The target is a bacterial DUF4298 domain-containing protein.

Target sequence: MKDYKHIETMEDILNNHEKSIETLNEILKSTEKELKNYSKLVNYYFSKQWINDYNDDSKGLIPKNINRGVLSEDLIHNLIITYNETALQMIELGTKILKIK

Starting minibinder sequence: SDEEIDKAVIQLLFAIFFDREGKEYDPSRDTDDVMKEMEQAIKDKEKAVKKLEKELAKETDKDEKIILRHEIFLLEDGVRVIKKMLEITNNNL

Computed backbone of the complex, before any changes:
Amino acid sequence: MKDYKHIETMEDILNNHEKSIETLNEILKSTEKELKNYSKLVNYYFSKQWINDYNDDSKGLIPKNINRGVLSEDLIHNLIITYNETALQMIELGTKILKIK
Amino acid sequence: SDEEIDKAVIQLLFAIFFDREGKEYDPSRDTDDVMKEMEQAIKDKEKAVKKLEKELAKETDKDEKIILRHEIFLLEDGVRVIKKMLEITNNNL
Repeated sequence: MKDYKHIETMEDILNNHEKSIETLNEILKSTEKELKNYSKLVNYYFSKQWINDYNDDSKGLIPKNINRGVLSEDLIHNLIITYNETALQMIELGTKILKIK
Repeated sequence: SDEEIDKAVIQLLFAIFFDREGKEYDPSRDTDDVMKEMEQAIKDKEKAVKKLEKELAKETDKDEKIILRHEIFLLEDGVRVIKKMLEITNNNL
């Protein structure tokens, strides 16, 4: 009997990569659509309005039912850092993919 | 060729670096010279952070403290980005 395990192995690789790249492409499209909103968030963080809202939060003036993670310097800083690192990784990974012959 | 692709990636990163710094990029410049300028930009930003941290420690106005912290963050993030660009550049030399 011939052994066809190498075909099963390649099929598994194919199916996993088809799924992975489809998911990645969906996220890339969503991220691209939302870049204007990301820019709005970054501009808000560095605006006077953010400072006023931060101070109001410190005084307890913001209703408790409003989520205020956007007034945490940590959350916005971590997002900016991660976005920039991810952008550079996308350049590097894209290059690696296109070098596969 | 892989070598040509590596050079193109380096040129892209250099173009991005100069754009972020608000400077014109001359693509004919020597790679080592540009990398030295990127390393100098890191040192300049780190020195600026230390100066701003001293100013922050002395500042008593709440709003000015926030402005100083935002300026420090922008400089520190700039350092992180330049360091990563240099890492990728070195990997492609």

Every structure and effect reported here was computed by prediction, not measured.

## Mutant 1: positions 62, 69 and 73

Changing the binder's lysine 62 to glutamine, arginine 69 to histidine and phenylalanine 73 to valine, all in helix 3, made predicted binding much weaker. His69 lost the salt bridge to target Glu73, Val73 no longer reached target Ile80 and Ile81, and Gln62 only grazed target Asn55. Binder His70 also lost its hydrogen bond to target Tyr45. No single substitution could be blamed.

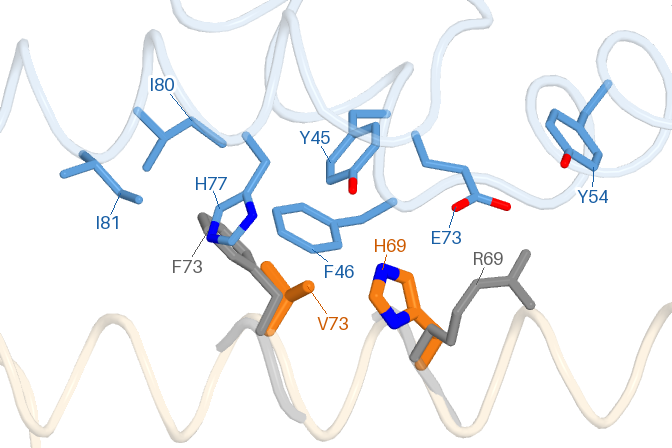
Phenylalanine 73 to valine and arginine 69 to histidine (old side chains gray, new orange), with target residues including Glu73, Ile80 and Ile81 in blue. These views use one predicted model apiece and draw its polar contacts as dashes; only those that persist from model to model count as bonds in the text.

## Mutant 2: position 6

Aspartate 6 to phenylalanine, in helix 1 of the starting design, was predicted to destabilize the complex greatly. The ring lay against target Lys99 but could not replace the salt bridge to it, suggesting that this lysine prefers a polar partner. Binder Asp2 and His70 also lost their polar bonds to target Lys101 and Tyr45, respectively.

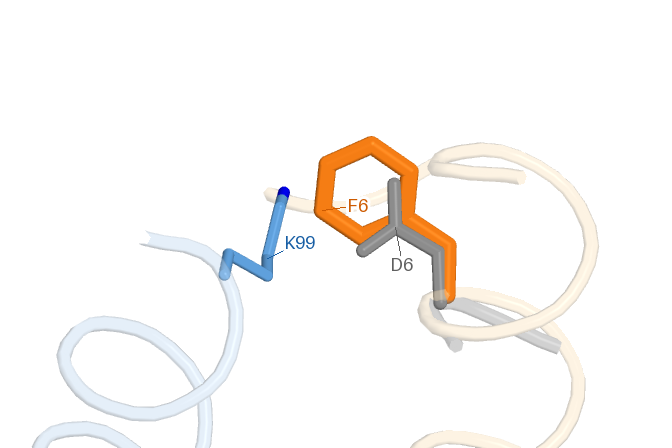
Aspartate 6 to phenylalanine, beside target Lys99.

## Mutant 3: position 70

Histidine 70 to glutamine was predicted to improve binding, and this mutant became the current lead. Histidine had hydrogen-bonded to target Tyr45 amid the target's aromatic Tyr45, Phe46 and Trp50. Glutamine bonded to the Tyr45 backbone and gave up Trp50, while binder Phe73 came away from target Phe46. Since packing was lost, the gain may reflect a better-placed hydrogen bond from the flexible amide.

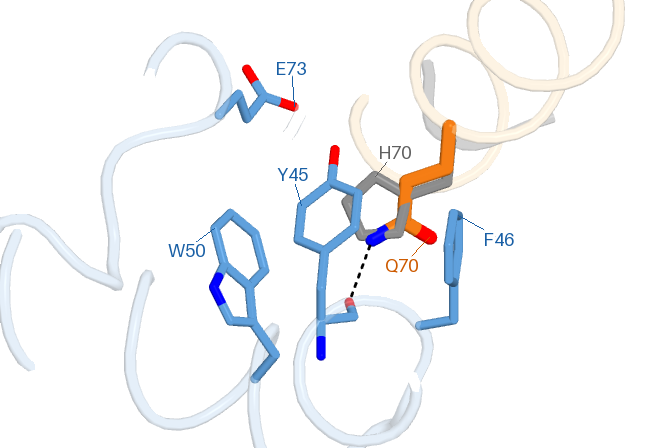
Histidine 70 to glutamine, with target Tyr45, Phe46 and Trp50.

## Mutant 4: positions 2 and 69

With aspartate 2 to serine and arginine 69 to lysine, predicted binding was weaker than for the current lead. Both positions lost their salt bridges, to target Lys101 and Glu73 respectively. Lysine kept the positive charge yet hardly met Glu73, so arginine's reach and broad guanidinium group may matter.

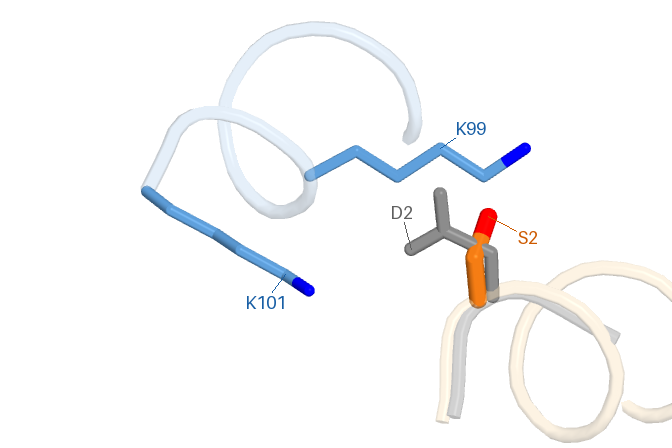
Aspartate 2 to serine, near target Lys99 and Lys101.

## Mutant 5: position 69

Arginine 69 to methionine was predicted to impair binding severely. The binder could no longer be placed reliably on the target. Methionine is long but uncharged, which points to the salt bridge with target Glu73 as an important anchor.

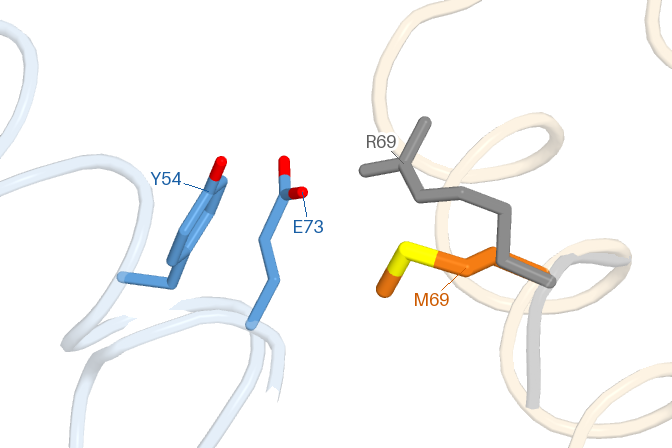
Arginine 69 to methionine, with target Tyr54 and Glu73.

## Mutant 6: position 74

Leucine 74 to phenylalanine weakened predicted binding. Leucine had rested against target Phe46, whereas the new ring found no lasting contact with the target. The larger, flatter side chain probably fitted this part of helix 3 poorly, despite the aromatic partner nearby.

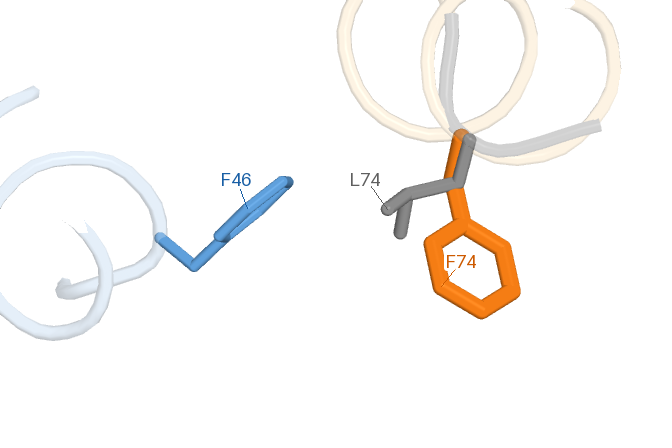
Leucine 74 to phenylalanine, with target Phe46.

## Mutant 7: positions 62, 69 and 85

Together, lysine 62 to arginine, arginine 69 to glutamine and methionine 85 to proline were predicted to destabilize the complex severely. No dependable binding arrangement emerged. Binder Lys62 had been peripheral, but Arg69 had paired with target Glu73 and Met85 had lain against target Leu88. Losing the charge pair may have been enough, and proline could also have distorted helix 3.

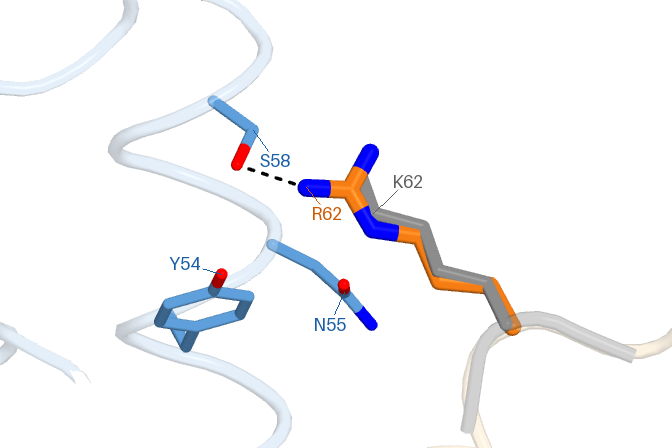
Lysine 62 to arginine, with target Tyr54, Asn55 and Ser58.

## Mutant 8: position 80

Arginine 80 to asparagine was predicted to impair binding. Arginine had packed against target Ile81, which the shorter asparagine scarcely reached. Its value here probably lay in the long, partly hydrocarbon side chain covering a hydrophobic residue.

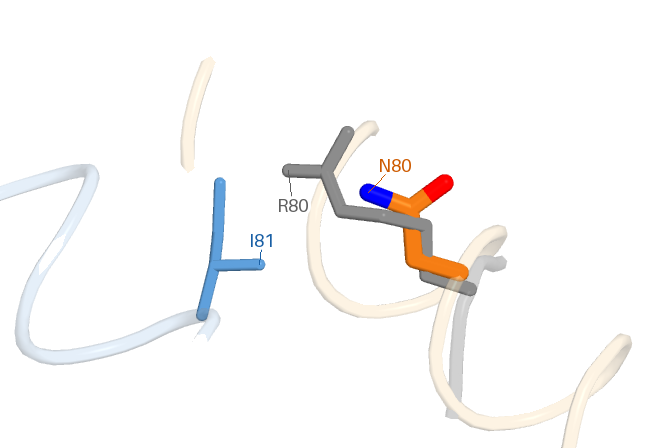
Arginine 80 to asparagine, beside target Ile81.

## Mutant 9: position 70

Predicted binding was much weaker with glutamine 70 to lysine. Lysine kept the hydrogen bond to the target's Tyr45 backbone and the packing against Tyr45 and Phe46, and it added target Trp50, so the contacts did not explain the result. One possibility is the cost of burying a charge among aromatic residues.

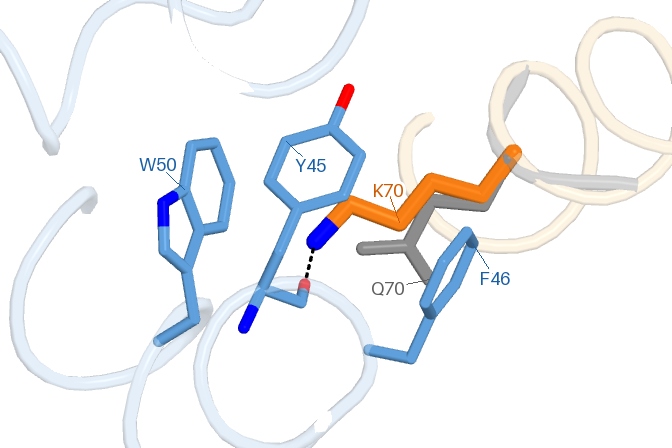
Glutamine 70 to lysine, with target Tyr45, Phe46 and Trp50.

## Mutant 10: positions 2, 13 and 74

Combining aspartate 2 to glutamate, leucine 13 to lysine and leucine 74 to lysine was predicted to impair binding greatly. Lys13 gained a salt bridge to target Glu92, but Glu2 lost the one to target Lys101, and binder Ile5 slipped off target Lys99. Lys74 still lay against target Phe46, bringing a charge to a hydrophobic contact. Any of the substitutions could have contributed.

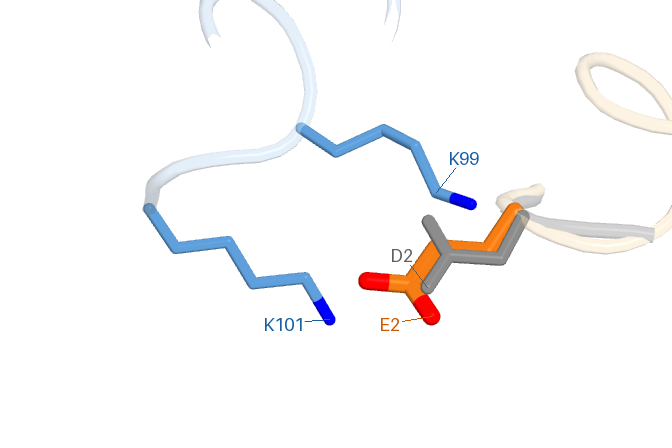
Aspartate 2 to glutamate, near target Lys99 and Lys101.

## Mutant 11: positions 81 and 84

Valine 81 to isoleucine with lysine 84 to glutamate was predicted to destabilize the complex. Both positions kept their packing, against target Asn84 and Leu88 respectively. However, the current lead's salt bridge from Lys84 to target Glu92 disappeared. Charge reversal beside an acidic residue was the likelier cause, though it was not tested alone.

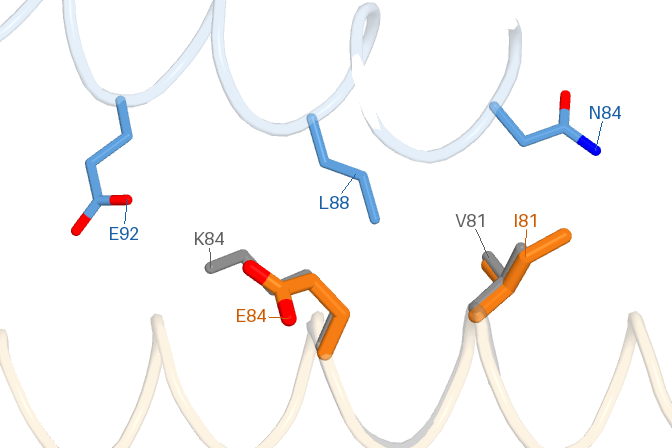
Lysine 84 to glutamate and valine 81 to isoleucine, with target Asn84, Leu88 and Glu92.

## Mutant 12: position 6

Aspartate 6 to phenylalanine, now in the lead carrying Gln70, made predicted binding much weaker. As before, ring packing replaced the salt bridge to target Lys99, and binder Asp2 lost its pairing with target Lys101. The repeat supported a preference for a polar side chain here.

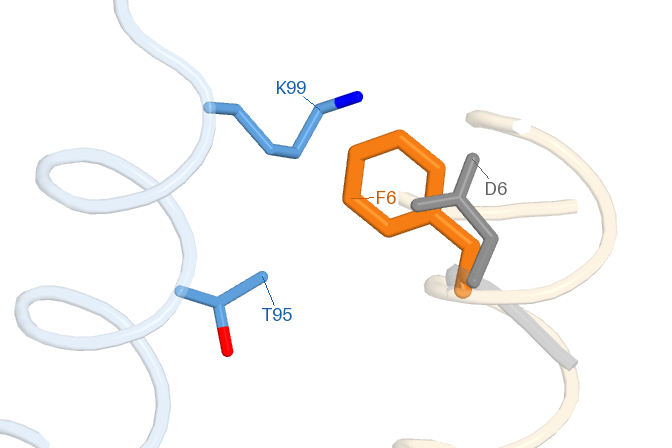
Aspartate 6 to phenylalanine, with target Thr95 and Lys99.

## Mutant 13: positions 2, 84 and 92

Aspartate 2 to asparagine, lysine 84 to arginine and asparagine 92 to leucine were together predicted to stabilize the complex, and all joined Gln70 in the current lead. Arg84 kept the contacts with target Leu88 and Glu92 and added packing and a salt bridge with target Glu85. Asn2 stayed against target Lys99 without the bridge to Lys101, which was therefore dispensable in this combination. Binder residue 92 only brushed target Lys99 before and after. Arginine offered the most visible explanation, but its effect was not isolated.

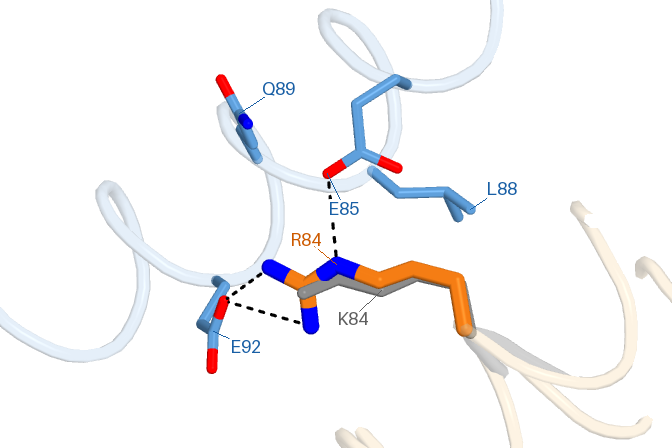
Lysine 84 to arginine, with target Glu85, Leu88 and Glu92.

## Mutant 14: positions 6 and 9

Predicted binding was stronger with aspartate 6 to serine and valine 9 to threonine, and both were carried into the current lead. Ser6 replaced the salt bridge to target Lys99 with a hydrogen bond, suggesting that a polar group could serve without a charge. Thr9, similar to valine in shape, kept the packing against target Thr95 and added a hydrogen bond to it. Elsewhere, binder Leu13 settled against target Ile91 and binder Asn91 hydrogen-bonded to target Glu92, while Arg84 let go of target Glu85. The gain could not be assigned to either substitution alone.

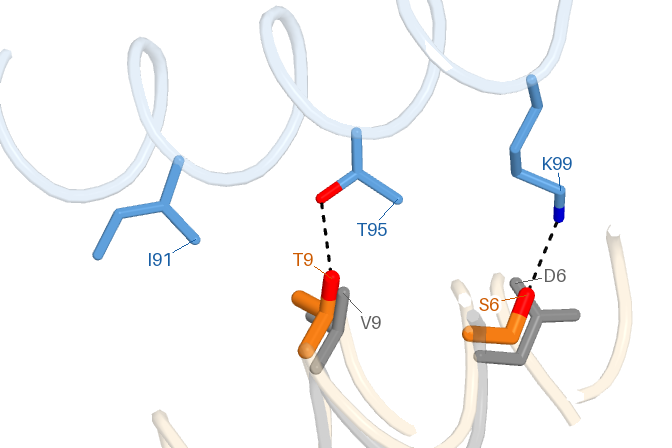
Valine 9 to threonine and aspartate 6 to serine, with target Ile91, Thr95 and Lys99.

## Mutant 15: positions 2, 70 and 77

Changing asparagine 2 to tyrosine, glutamine 70 to valine and aspartate 77 to leucine was predicted to impair binding severely. The modelled complex was too uncertain to show new contacts. Binder Gln70 and Asp77 had hydrogen-bonded to the target's Tyr45 backbone and Asn84, which their nonpolar replacements could not do. That loss was a plausible cause, although a bulky Tyr2 near target Lys99 may have contributed.

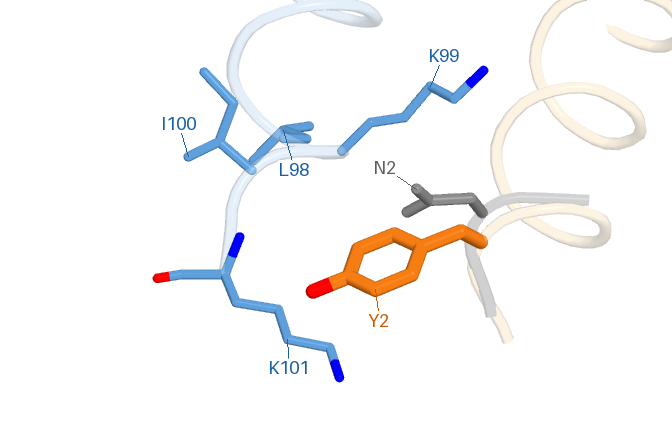
Asparagine 2 to tyrosine, with target Leu98, Lys99 and Lys101.

## Mutant 16: position 73

Phenylalanine 73 to tryptophan left predicted binding much weaker. The larger ring kept target His77 but traded target Ile80 and Ile81 for Tyr45 and Glu73, and binder Leu12 lost contact with target Ile91. Valine had also missed Ile80 and Ile81, suggesting that phenylalanine's size suited this hydrophobic patch.

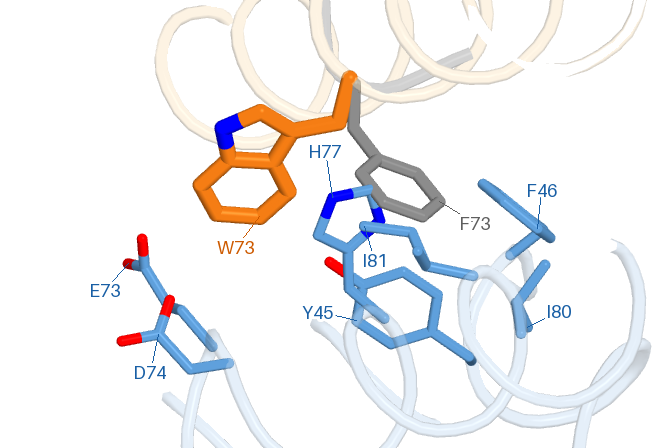
Phenylalanine 73 to tryptophan, with target Tyr45, Glu73, His77, Ile80 and Ile81.

## The final design

Mutant 14 was the best overall, with much stronger predicted binding than the starting design and a confidently modelled interface. It carried Asn2, Ser6, Thr9, Gln70, Arg84 and Leu92.

Final sequence: SNEEISKATIQLLFAIFFDREGKEYDPSRDTDDVMKEMEQAIKDKEKAVKKLEKELAKETDKDEKIILRQEIFLLEDGVRVIKRMLEITNNLL

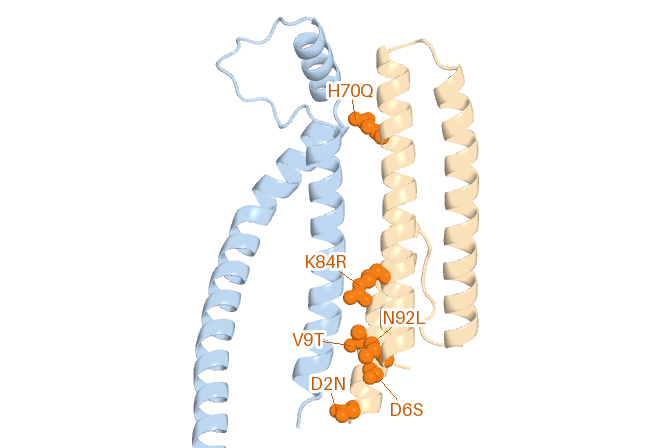
The final complex, with the target pale blue, the binder pale orange and side chains that differ from the start as orange spheres.

## What the predictions favor

On binder helix 3, the predictions favored arginine at 69 for target Glu73, a neutral amide at 70 for the target's Tyr45 backbone, and phenylalanine at 73 for target His77, Ile80 and Ile81. They also favored leucine at 74 against target Phe46, a long side chain at 80 over target Ile81, and probably a positive residue at 84 near target Glu92. Binder Asp63, Ile66 and Ile67 held the patch around target Ile51 but were never varied, and Asp77 was never changed alone.

On helix 1, the predictions favored the pair of small hydroxyl side chains at 6 and 9, facing target Lys99 and Thr95, with leucines 12 and 13 covering target Ile91. They argued against phenylalanine at 6 or 74, tryptophan at 73, lysine at 70 and replacing Arg69, and, less certainly, against an acid at 84 or proline within helix 3.